Sequence changes in a minibinder against a Lar family restriction alleviation protein

The target is a restriction alleviation protein of the Lar family from Clostridium; the sequence shown may be one domain of it.

Target sequence: MIWIECIKSIASTGKAGKCPYCGNINTDYAHVKVDNENGYLDVWCNECKKMGHISRVRINKEIKNVINLDEVHKVIPKYEITY

Starting sequence of the binder, a minibinder of 64 residues: NMSFDEIFDKALELAEKAFEEKATYYIPSDEGEARVEYKDGEVELYLKNKKNKQPLVLFFPFSQ

Structure prediction before any mutation:
């Protein structure tokens, strides 16, 4: 998975870090809550307009940058999903 | 002793093996810990960084 360094960066620092394609730090992410304890994670680069998608993650009280499904269209860009 | 990035990398390396063997792996370190566990057709990666205190839990669906 090409986005794995971004996932590690989120877990260790709370920031998505460098884009795996261009190395630019103009990246962001969001955890999307699907139910009480489950959701998914999108991470993207605004320079390349590419996105990584982690189809299932645990959502807990301590996770920051969590949005509801009805907020996705406001927060998450429609970039090219890559794996 | 492994850094958190190394713990993460090792956990990812073990995820496919945990799925195939229906097994659990535990990776202890001074910097954090990871557990890789087969559950009901998927693999749960539990990752905790001592610096963040926030556990990260990922699920890998290997079934198709």
């Amino acid at each position: 998975m090409i986005w794995i360094e971004c996932i590690k960066s989120i877990a260790s620092t709370g920031k998505a870090g460098k884009c795996p394609y261009c190395g630019n730090i103009n990246t962001d992410y969001a955890h999307v809550k699907v139910d009480n304890e489950n959701g998914y994670l999108d991470v993207w680069c605004n320079e390349c307009k590419k996105m990584g998608h982690i189809s299932r993650v645990r959502i807990n009280k301590e996770i920051k940058n969590v949005i509801n499904l009805d907020e996705v269209h406001k927060v998450i860009p429609k970039y090219e999903i890559t794996y | 002793n492994m850094s958190f990035d190394e713990i993460f990398d090792k956990a990812l390396e073990l995820a496919e093996k945990a799925f195939e063997e229906k097994a659990t792996y535990y990776i202890p370190s001074d910097e954090g810990e990871a557990r890789v566990e087969y559950k009901d057709g998927e693999v749960e990666l539990y990752l905790k960084n001592k610096k963040n205190k926030q556990p990260l839990v990922l699920f890998f669906p290997f079934s198709q």

The structures described here are computed models, and every reported effect rests on how a structure prediction model scores the interface, not on a measurement.

The first design carries isoleucine in place of Gln54, in the fourth strand of the binder. Predicted affinity is essentially unchanged, and the starting sequence remains the parent sequence. Gln54 packs against Ile63 of the target, in a loop. Ile54 keeps that contact and also packs against target Glu62. The added hydrophobic surface probably brings little because the glutamine already covers Ile63 with the aliphatic part of its side chain.

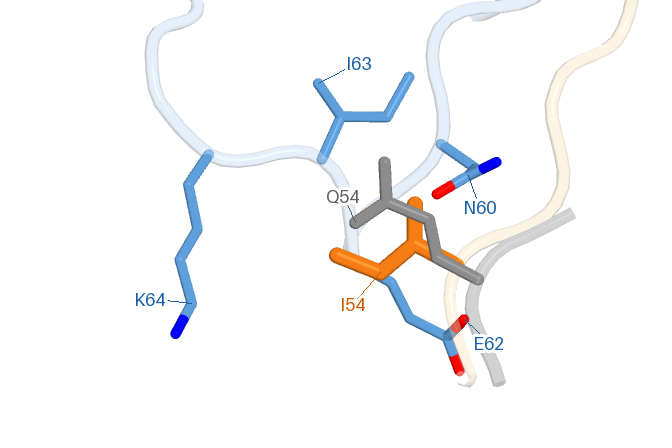
Close-up of isoleucine in place of Gln54, with target residues Asn60, Glu62, Ile63 and Lys64; the old side chain is gray, the new one orange and the target's residues blue. Only one of the repeated predictions is pictured each time, with dashes for its possible hydrogen bonds; the discussion ignores those that don't recur across predictions.

In the next design, aspartate takes the place of Glu42 in the third strand of the binder. The predicted affinity of this variant is about the same as that of the parent sequence, which is kept. Glu42 forms a salt bridge with target Arg56. Aspartate has the same charge on a shorter side chain, so a similar pairing is conceivable, but the model does not place this variant on the target with confidence. Its contacts therefore cannot be read, and they do not explain the result.

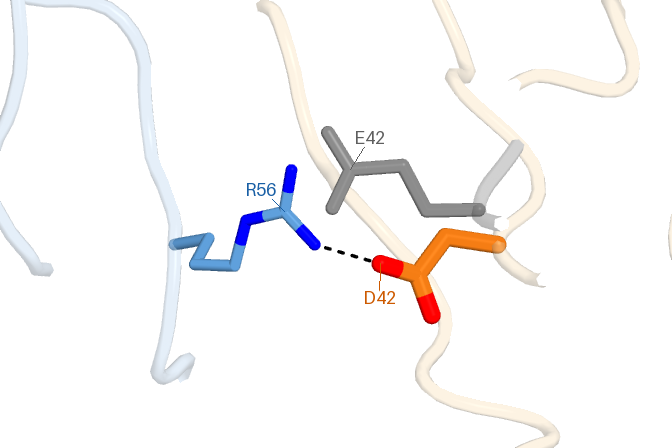
Close-up of aspartate in place of Glu42, with target residue Arg56.

A further design has valine in place of Asp9, in the first helix of the binder. Predicted affinity is lower, and the parent sequence stays as it was. Asp9 sits between opposite influences on the target's helix: it forms a salt bridge with Lys8, but it also lies close to Glu5, which has the same charge. Valine removes the repulsion and the salt bridge together. The lower prediction suggests that the attraction to Lys8 matters more, although the variant's placement is too uncertain to show what valine does at the surface.

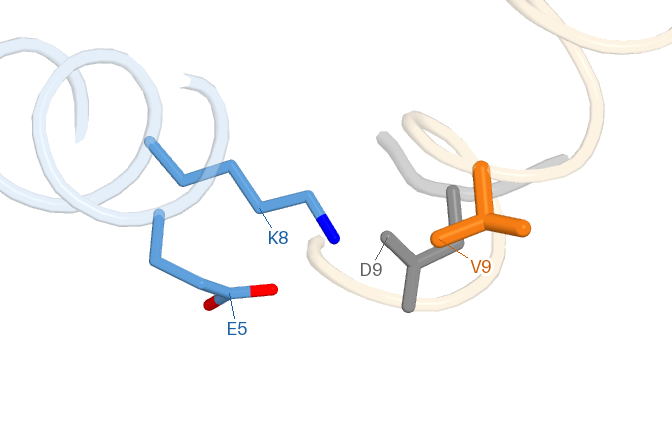
Close-up of valine in place of Asp9, with target residues Glu5 and Lys8.

The following design introduces aspartate in place of Phe59, near the end of the fourth strand. This mutation gives a lower predicted affinity and is not carried forward. Phe59 packs against Arg56, Val57 and Arg58 of the target, and its backbone pairs with that of Arg56 through hydrogen bonding. Aspartate could in principle attract the arginines, but it is small and has no aromatic face. The likely reason for the loss is that its charge does not make up for the missing packing. No reliable pose is available to test this.

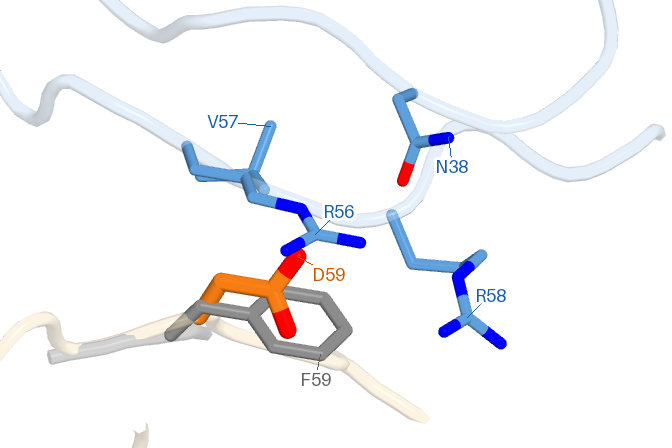
Close-up of aspartate in place of Phe59, laid onto the pose of the earlier design, with target residues Asn38, Arg56, Val57 and Arg58.

Three mutations are combined in the next design: leucine in place of Phe8, glutamate in place of Gln54 and tyrosine in place of Phe59. Predicted affinity is again lower, and the parent sequence is retained. In the parent, Phe8 lies in the first helix and packs against Ile4, Ile7 and Lys8 of the target, Gln54 packs against target Ile63, and Phe59 covers the arginine-bearing segment from Arg56 to Arg58. Leucine is smaller than phenylalanine, glutamate adds a negative charge near target Glu62, and tyrosine adds a hydroxyl group to the aromatic ring. Any of these could contribute, but the combination does not separate them, and the complex is not modelled with enough confidence to list the new contacts.

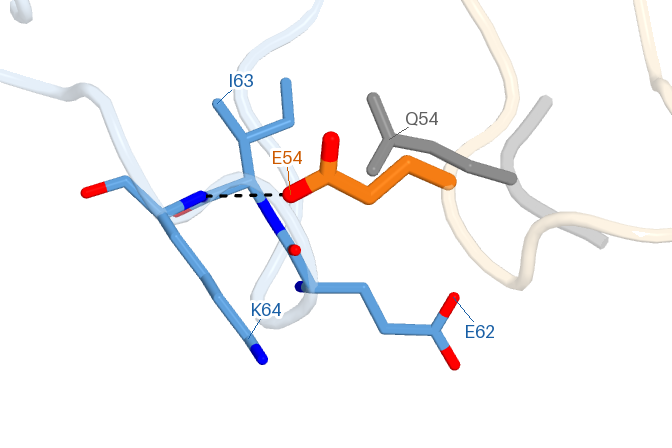
Close-up of glutamate in place of Gln54, with target residues Glu62, Ile63 and Lys64.

Serine in place of Asn52 is the only mutation in the design that follows. It leaves predicted affinity practically where it was, and the asparagine stays in the parent sequence. Asn52 lies in a loop of the binder, and its side chain forms a hydrogen bond to the backbone of target Ala11. Serine is also polar but shorter, and it makes only slight contact with Ala11. The unchanged prediction suggests that this one hydrogen bond contributes little by itself.

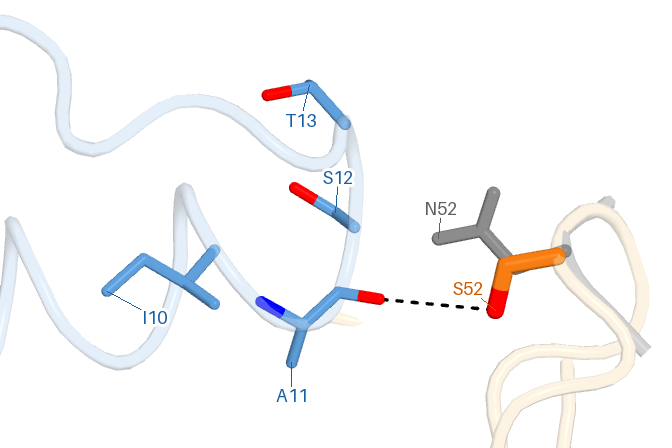
Close-up of serine in place of Asn52, with target residues Ile10, Ala11, Ser12 and Thr13.

Another design combines phenylalanine in place of Asp5, aspartate in place of Phe59 and arginine in place of Pro61. Its predicted affinity is lower than that of the parent sequence, which remains unchanged. Asp5, in the first helix, has only a marginal contact with target Lys8, and Pro61, at the end of the fourth strand, has no lasting contact with the target. Phe59 is the residue among them with extensive packing, on Arg56, Val57 and Arg58. Aspartate at position 59 is also unfavourable when introduced alone, which is consistent with this result, but the shares of the other two mutations remain unknown. The new contacts cannot be read with confidence.

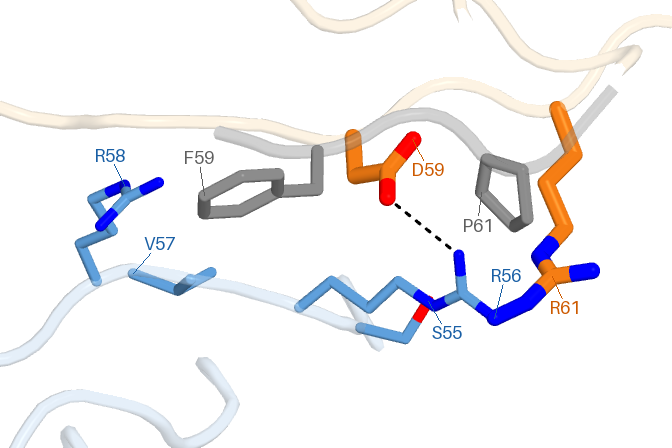
Close-up of aspartate in place of Phe59 and arginine in place of Pro61, with target residues Ser55, Arg56, Val57 and Arg58.

Position 59 changes once more, now to arginine in place of Phe59. With this single mutation predicted affinity is lower, so phenylalanine is kept. The aromatic side chain that packs against target Arg56, Val57 and Arg58 is replaced by a long, positively charged one. Repulsion from the two target arginines is a plausible cause, together with the loss of the aromatic surface. The model gives no dependable position for the variant, so this remains an inference from charge.

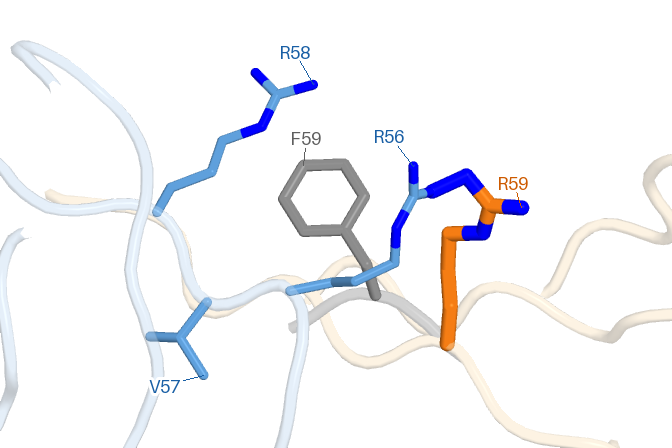
Close-up of arginine in place of Phe59, with target residues Arg56, Val57 and Arg58.

The design after this has glycine in place of Val57, in the fourth strand. Predicted affinity is higher, and this sequence becomes the new parent. Val57 packs against target Arg58 and pairs with it through a hydrogen bond between the two backbones. Glycine has no side chain to pack, but the backbone pairing is preserved. At the same time Tyr46, in the third strand of the binder, now packs against Arg58 and forms hydrogen bonds to Asn60 and Glu62 of the target. A reasonable inference is that removing the valine side chain leaves room for the larger tyrosine to use this surface.

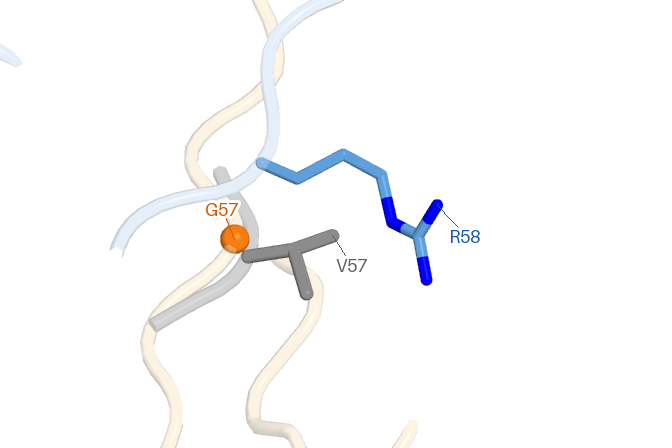
Close-up of glycine in place of Val57, with target residue Arg58.

Leucine in place of Tyr46 is then introduced into the new parent sequence. The result is a lower predicted affinity, and the tyrosine is retained. Tyr46 packs against target Arg58 and forms hydrogen bonds to Asn60 and Glu62, whereas Leu46 has no stable contact with the target. The salt bridge between Lys48 of the binder and target Glu62 is lost as well. Leucine is hydrophobic and cannot form the side-chain hydrogen bonds of tyrosine, which probably accounts for part of the decrease.

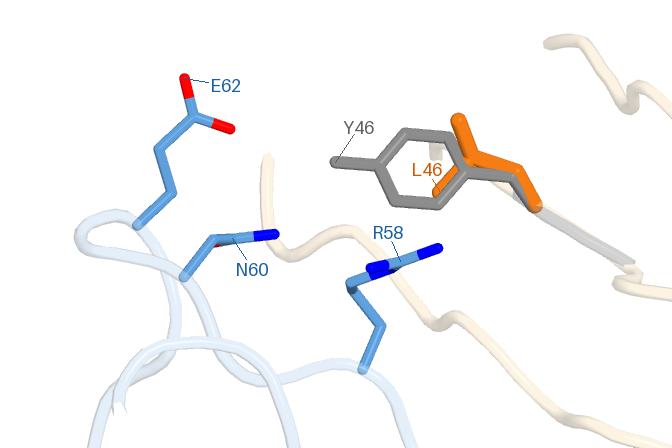
Close-up of leucine in place of Tyr46, with target residues Arg58, Asn60 and Glu62.

The next design returns to position 54, with asparagine in place of Gln54. Predicted affinity is higher, and asparagine enters the parent sequence. In the preceding parent, Gln54 packs against target Lys64. The shorter Asn54 keeps the amide group but lies near Ile10, Ala11, Gly14, Tyr29 and Lys64 with only light contact to each. These contacts do not explain the improvement, and the prediction alone supports the choice of asparagine here.

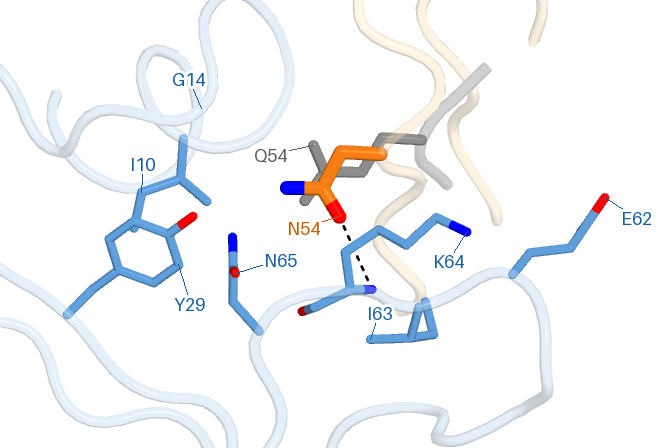
Close-up of asparagine in place of Gln54, with target residues Ile10, Gly14, Tyr29, Glu62, Ile63, Lys64 and Asn65.

Tyrosine in place of Leu56, again in the fourth strand, defines the following design. Predicted affinity is much lower, and the leucine stays. Leu56 packs against target Ala11. Tyr56 keeps this contact and adds packing against His31 and Ile63 as well as a hydrogen bond to His31, so the position itself gains contacts. Elsewhere, however, Phe8 of the binder no longer packs against Ala11, and Tyr46 loses its packing on Arg58 and its hydrogen bond to Asn60. The bulkier side chain probably disturbs the fit of its neighbours, at a cost greater than its own new contacts repay.

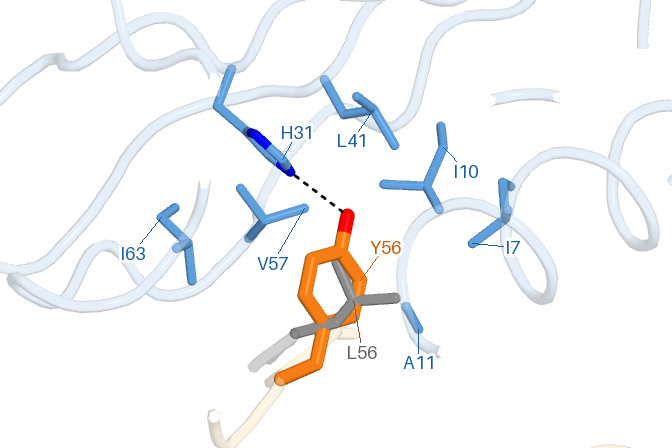
Close-up of tyrosine in place of Leu56, with target residues Ile7, Ile10, Ala11, His31, Leu41, Val57 and Ile63.

The next design contains leucine in place of Glu44, methionine in place of Tyr46 and glycine in place of Lys53. Together they give a much lower predicted affinity, and none is carried forward. Glu44, in the third strand, forms a salt bridge with target Arg58; Leu44 packs against the same arginine but cannot pair with its charge. Met46 has only a faint contact with Arg58 and lacks the hydrogen bonds of Tyr46 to Asn60 and Glu62. Lys53 lies at the margin of Glu62 and Lys64, while Gly53 comes near the segment from Ile10 to Gly14 without firm contact. The loss of polar partners at positions 44 and 46 may weigh most, but the design does not isolate any one mutation.

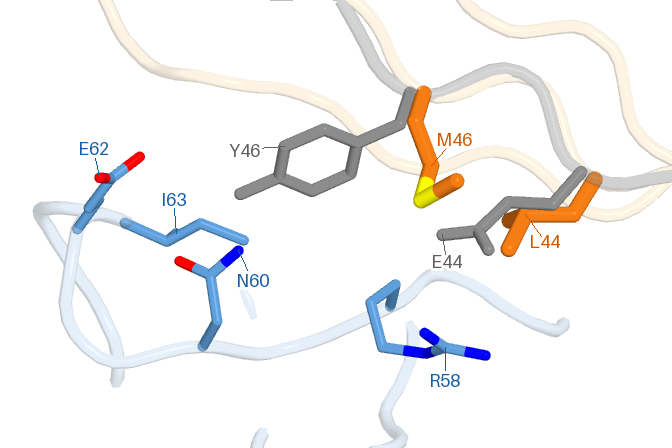
Close-up of methionine in place of Tyr46 and leucine in place of Glu44, with target residues Arg58, Asn60, Glu62 and Ile63.

Another combination places tyrosine at position 9 instead of Asp9, aspartate in place of Glu44 and tyrosine in place of Phe59. Predicted affinity is lower, and the parent sequence is unchanged. Tyr9 packs against target Lys8 and forms hydrogen bonds to Glu5 and Lys8, but the salt bridge of Asp9 with Lys8 is gone. Asp44 preserves the salt bridge with Arg58. Tyr59 still packs against Arg56 and Arg58 and gains a hydrogen bond to Arg58, but no longer packs against Val57. Tyr46, itself unchanged, loses its hydrogen bonds to Asn60 and Glu62, which may contribute to the decrease. The separate effects cannot be assigned.

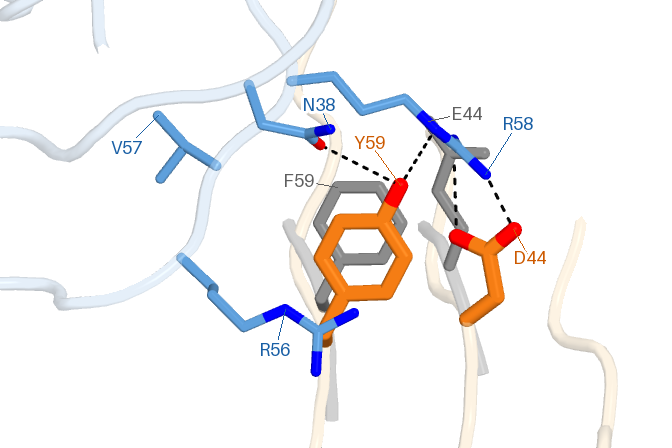
Close-up of tyrosine in place of Phe59 and aspartate in place of Glu44, with target residues Asn38, Arg56, Val57 and Arg58.

In the design that comes next, tyrosine stands in place of Lys48, in the third strand. Predicted affinity does not change appreciably, and lysine is kept. Lys48 forms a salt bridge with target Glu62, while the uncharged Tyr48 has only slight contact with it. Asn54 of the binder meanwhile gains a hydrogen bond to the backbone of target Ala11, which may offset the lost charge pair.

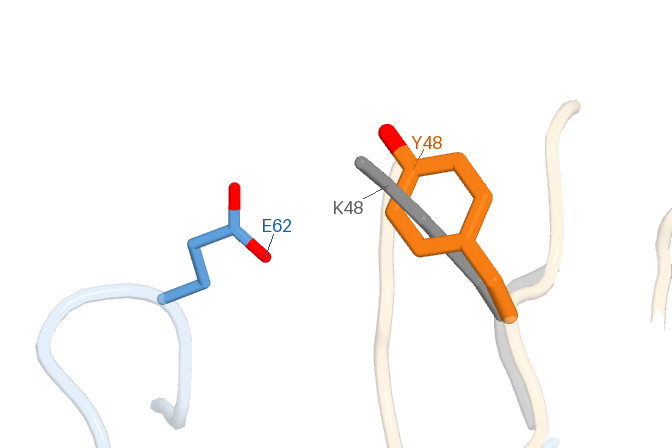
Close-up of tyrosine in place of Lys48, with target residue Glu62.

Arginine in place of Tyr46 is the subject of the following design. Predicted affinity is lower, and tyrosine remains at this position. Instead of packing on target Arg58 and bonding to Asn60 and Glu62, the new side chain places a positive charge close to that of Arg58. The salt bridge from Lys48 to Glu62 and the packing of Pro55 on target Ile63 also disappear. Repulsion between like charges is the simplest explanation for the decrease.

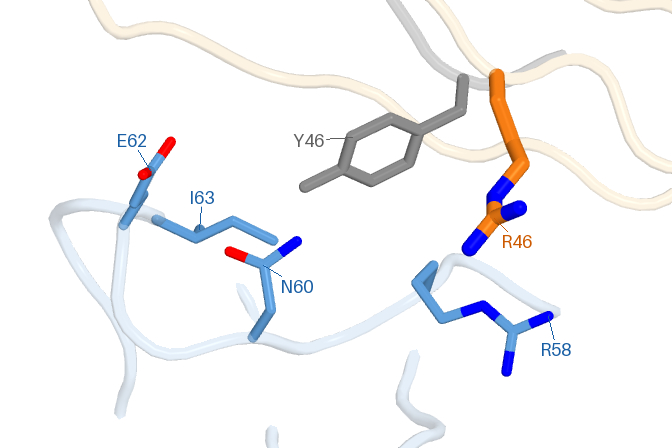
Close-up of arginine in place of Tyr46, with target residues Arg58, Asn60, Glu62 and Ile63.

Valine in place of Pro55, in the fourth strand, gives the next design. Predicted affinity is higher, and the mutation is carried into the parent sequence. Pro55 and Val55 both pack against Glu62 and Ile63 of the target, so the contacts of the residue itself do not account for the gain. Nearby, Asn54 acquires a hydrogen bond to target Lys64 and Asp5 packs against Lys8, while Asn49 loses its packing on Ser12. The new polar contact of Asn54 may contribute.

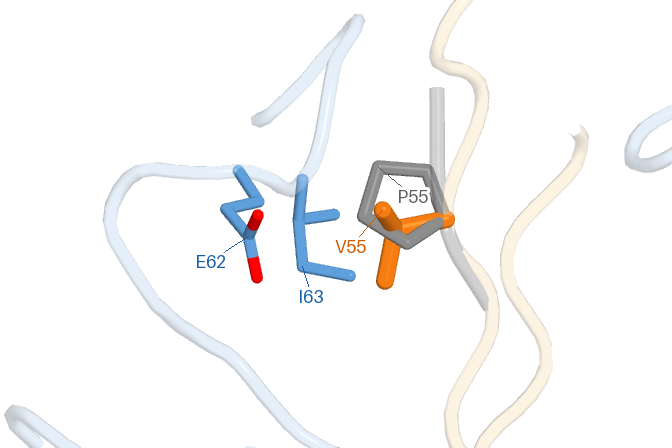
Close-up of valine in place of Pro55, with target residues Glu62 and Ile63.

The design that follows combines leucine in place of Ile27, glutamate in place of Lys39 and arginine in place of Lys48. Predicted affinity is higher, and all of these mutations enter the parent sequence. Residues 27 and 39 lie in the first and second strands and have no stable contact with the target before or after the change. Arg48 keeps the salt bridge with Glu62, as expected from its unchanged charge. The contacts do not explain the improvement, and it cannot be assigned to one mutation.

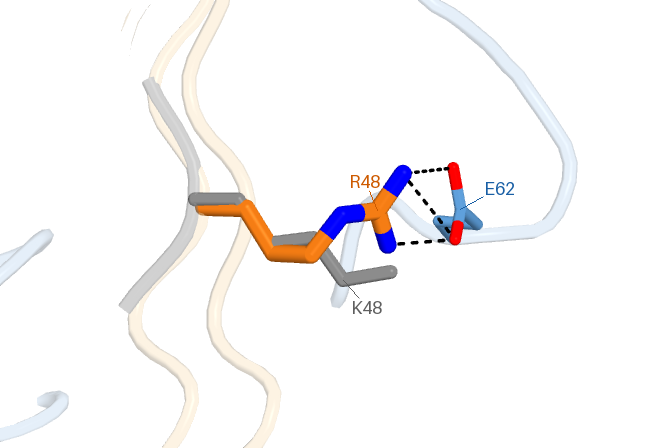
Close-up of arginine in place of Lys48, with target residue Glu62.

This last sequence is the best overall, with a predicted affinity much higher than that of the starting sequence. It differs from the start by Leu27, Glu39, Arg48, Asn54, Val55 and Gly57.

Final sequence of the binder: NMSFDEIFDKALELAEKAFEEKATYYLPSDEGEARVEYEDGEVELYLRNKKNKNVLGLFFPFSQ

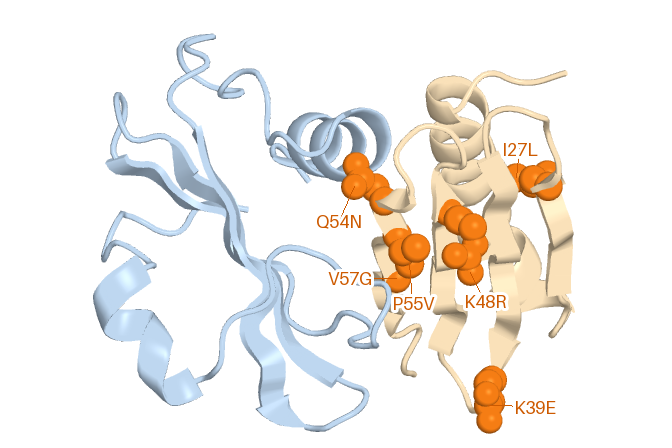
The whole final complex, with the target in pale blue, the binder in pale orange and the side chains that differ from the start as orange spheres.

The predictions favor a binder that treats this target as two connected surfaces. Against the target's helix, Phe4, Phe8 and Leu12 supply hydrophobic packing, and Asp9 supplies a negative charge for Lys8. Valine at position 9 is unfavourable alone, and tyrosine there appears only in an unfavourable combination. Leu56 suits the contact with Ala11, where the larger tyrosine is strongly disfavoured. Asn54 is preferred to glutamine, and in the final model it forms hydrogen bonds to the backbone of Ile10 and to Lys64.

Against the segment from Arg56 to Lys64, the most consistent requirement is an aromatic side chain at positions 59 and 46. Phe59 is better than aspartate or arginine; tyrosine has been examined there only alongside other mutations, so its own effect is open. Tyr46 combines packing on Arg58 with hydrogen bonds to Asn60 and Glu62, and neither leucine nor arginine replaces it. Glycine at position 57 is favoured beside it, as is valine at position 55 for packing on Glu62 and Ile63. Acidic residues at positions 42 and 44 suit Arg56 and Arg58, and aspartate is tolerated at position 42. A positive residue at position 48 can pair with Glu62, but the neutral result with tyrosine indicates that this salt bridge is not essential. Serine is likewise tolerated at position 52.

What the predictions advise against is positive charge at positions 46 and 59, facing the target's arginines, a small acidic residue in place of the aromatic ring at position 59, and extra bulk at position 56. New contacts at one position are not enough if neighbouring residues lose theirs.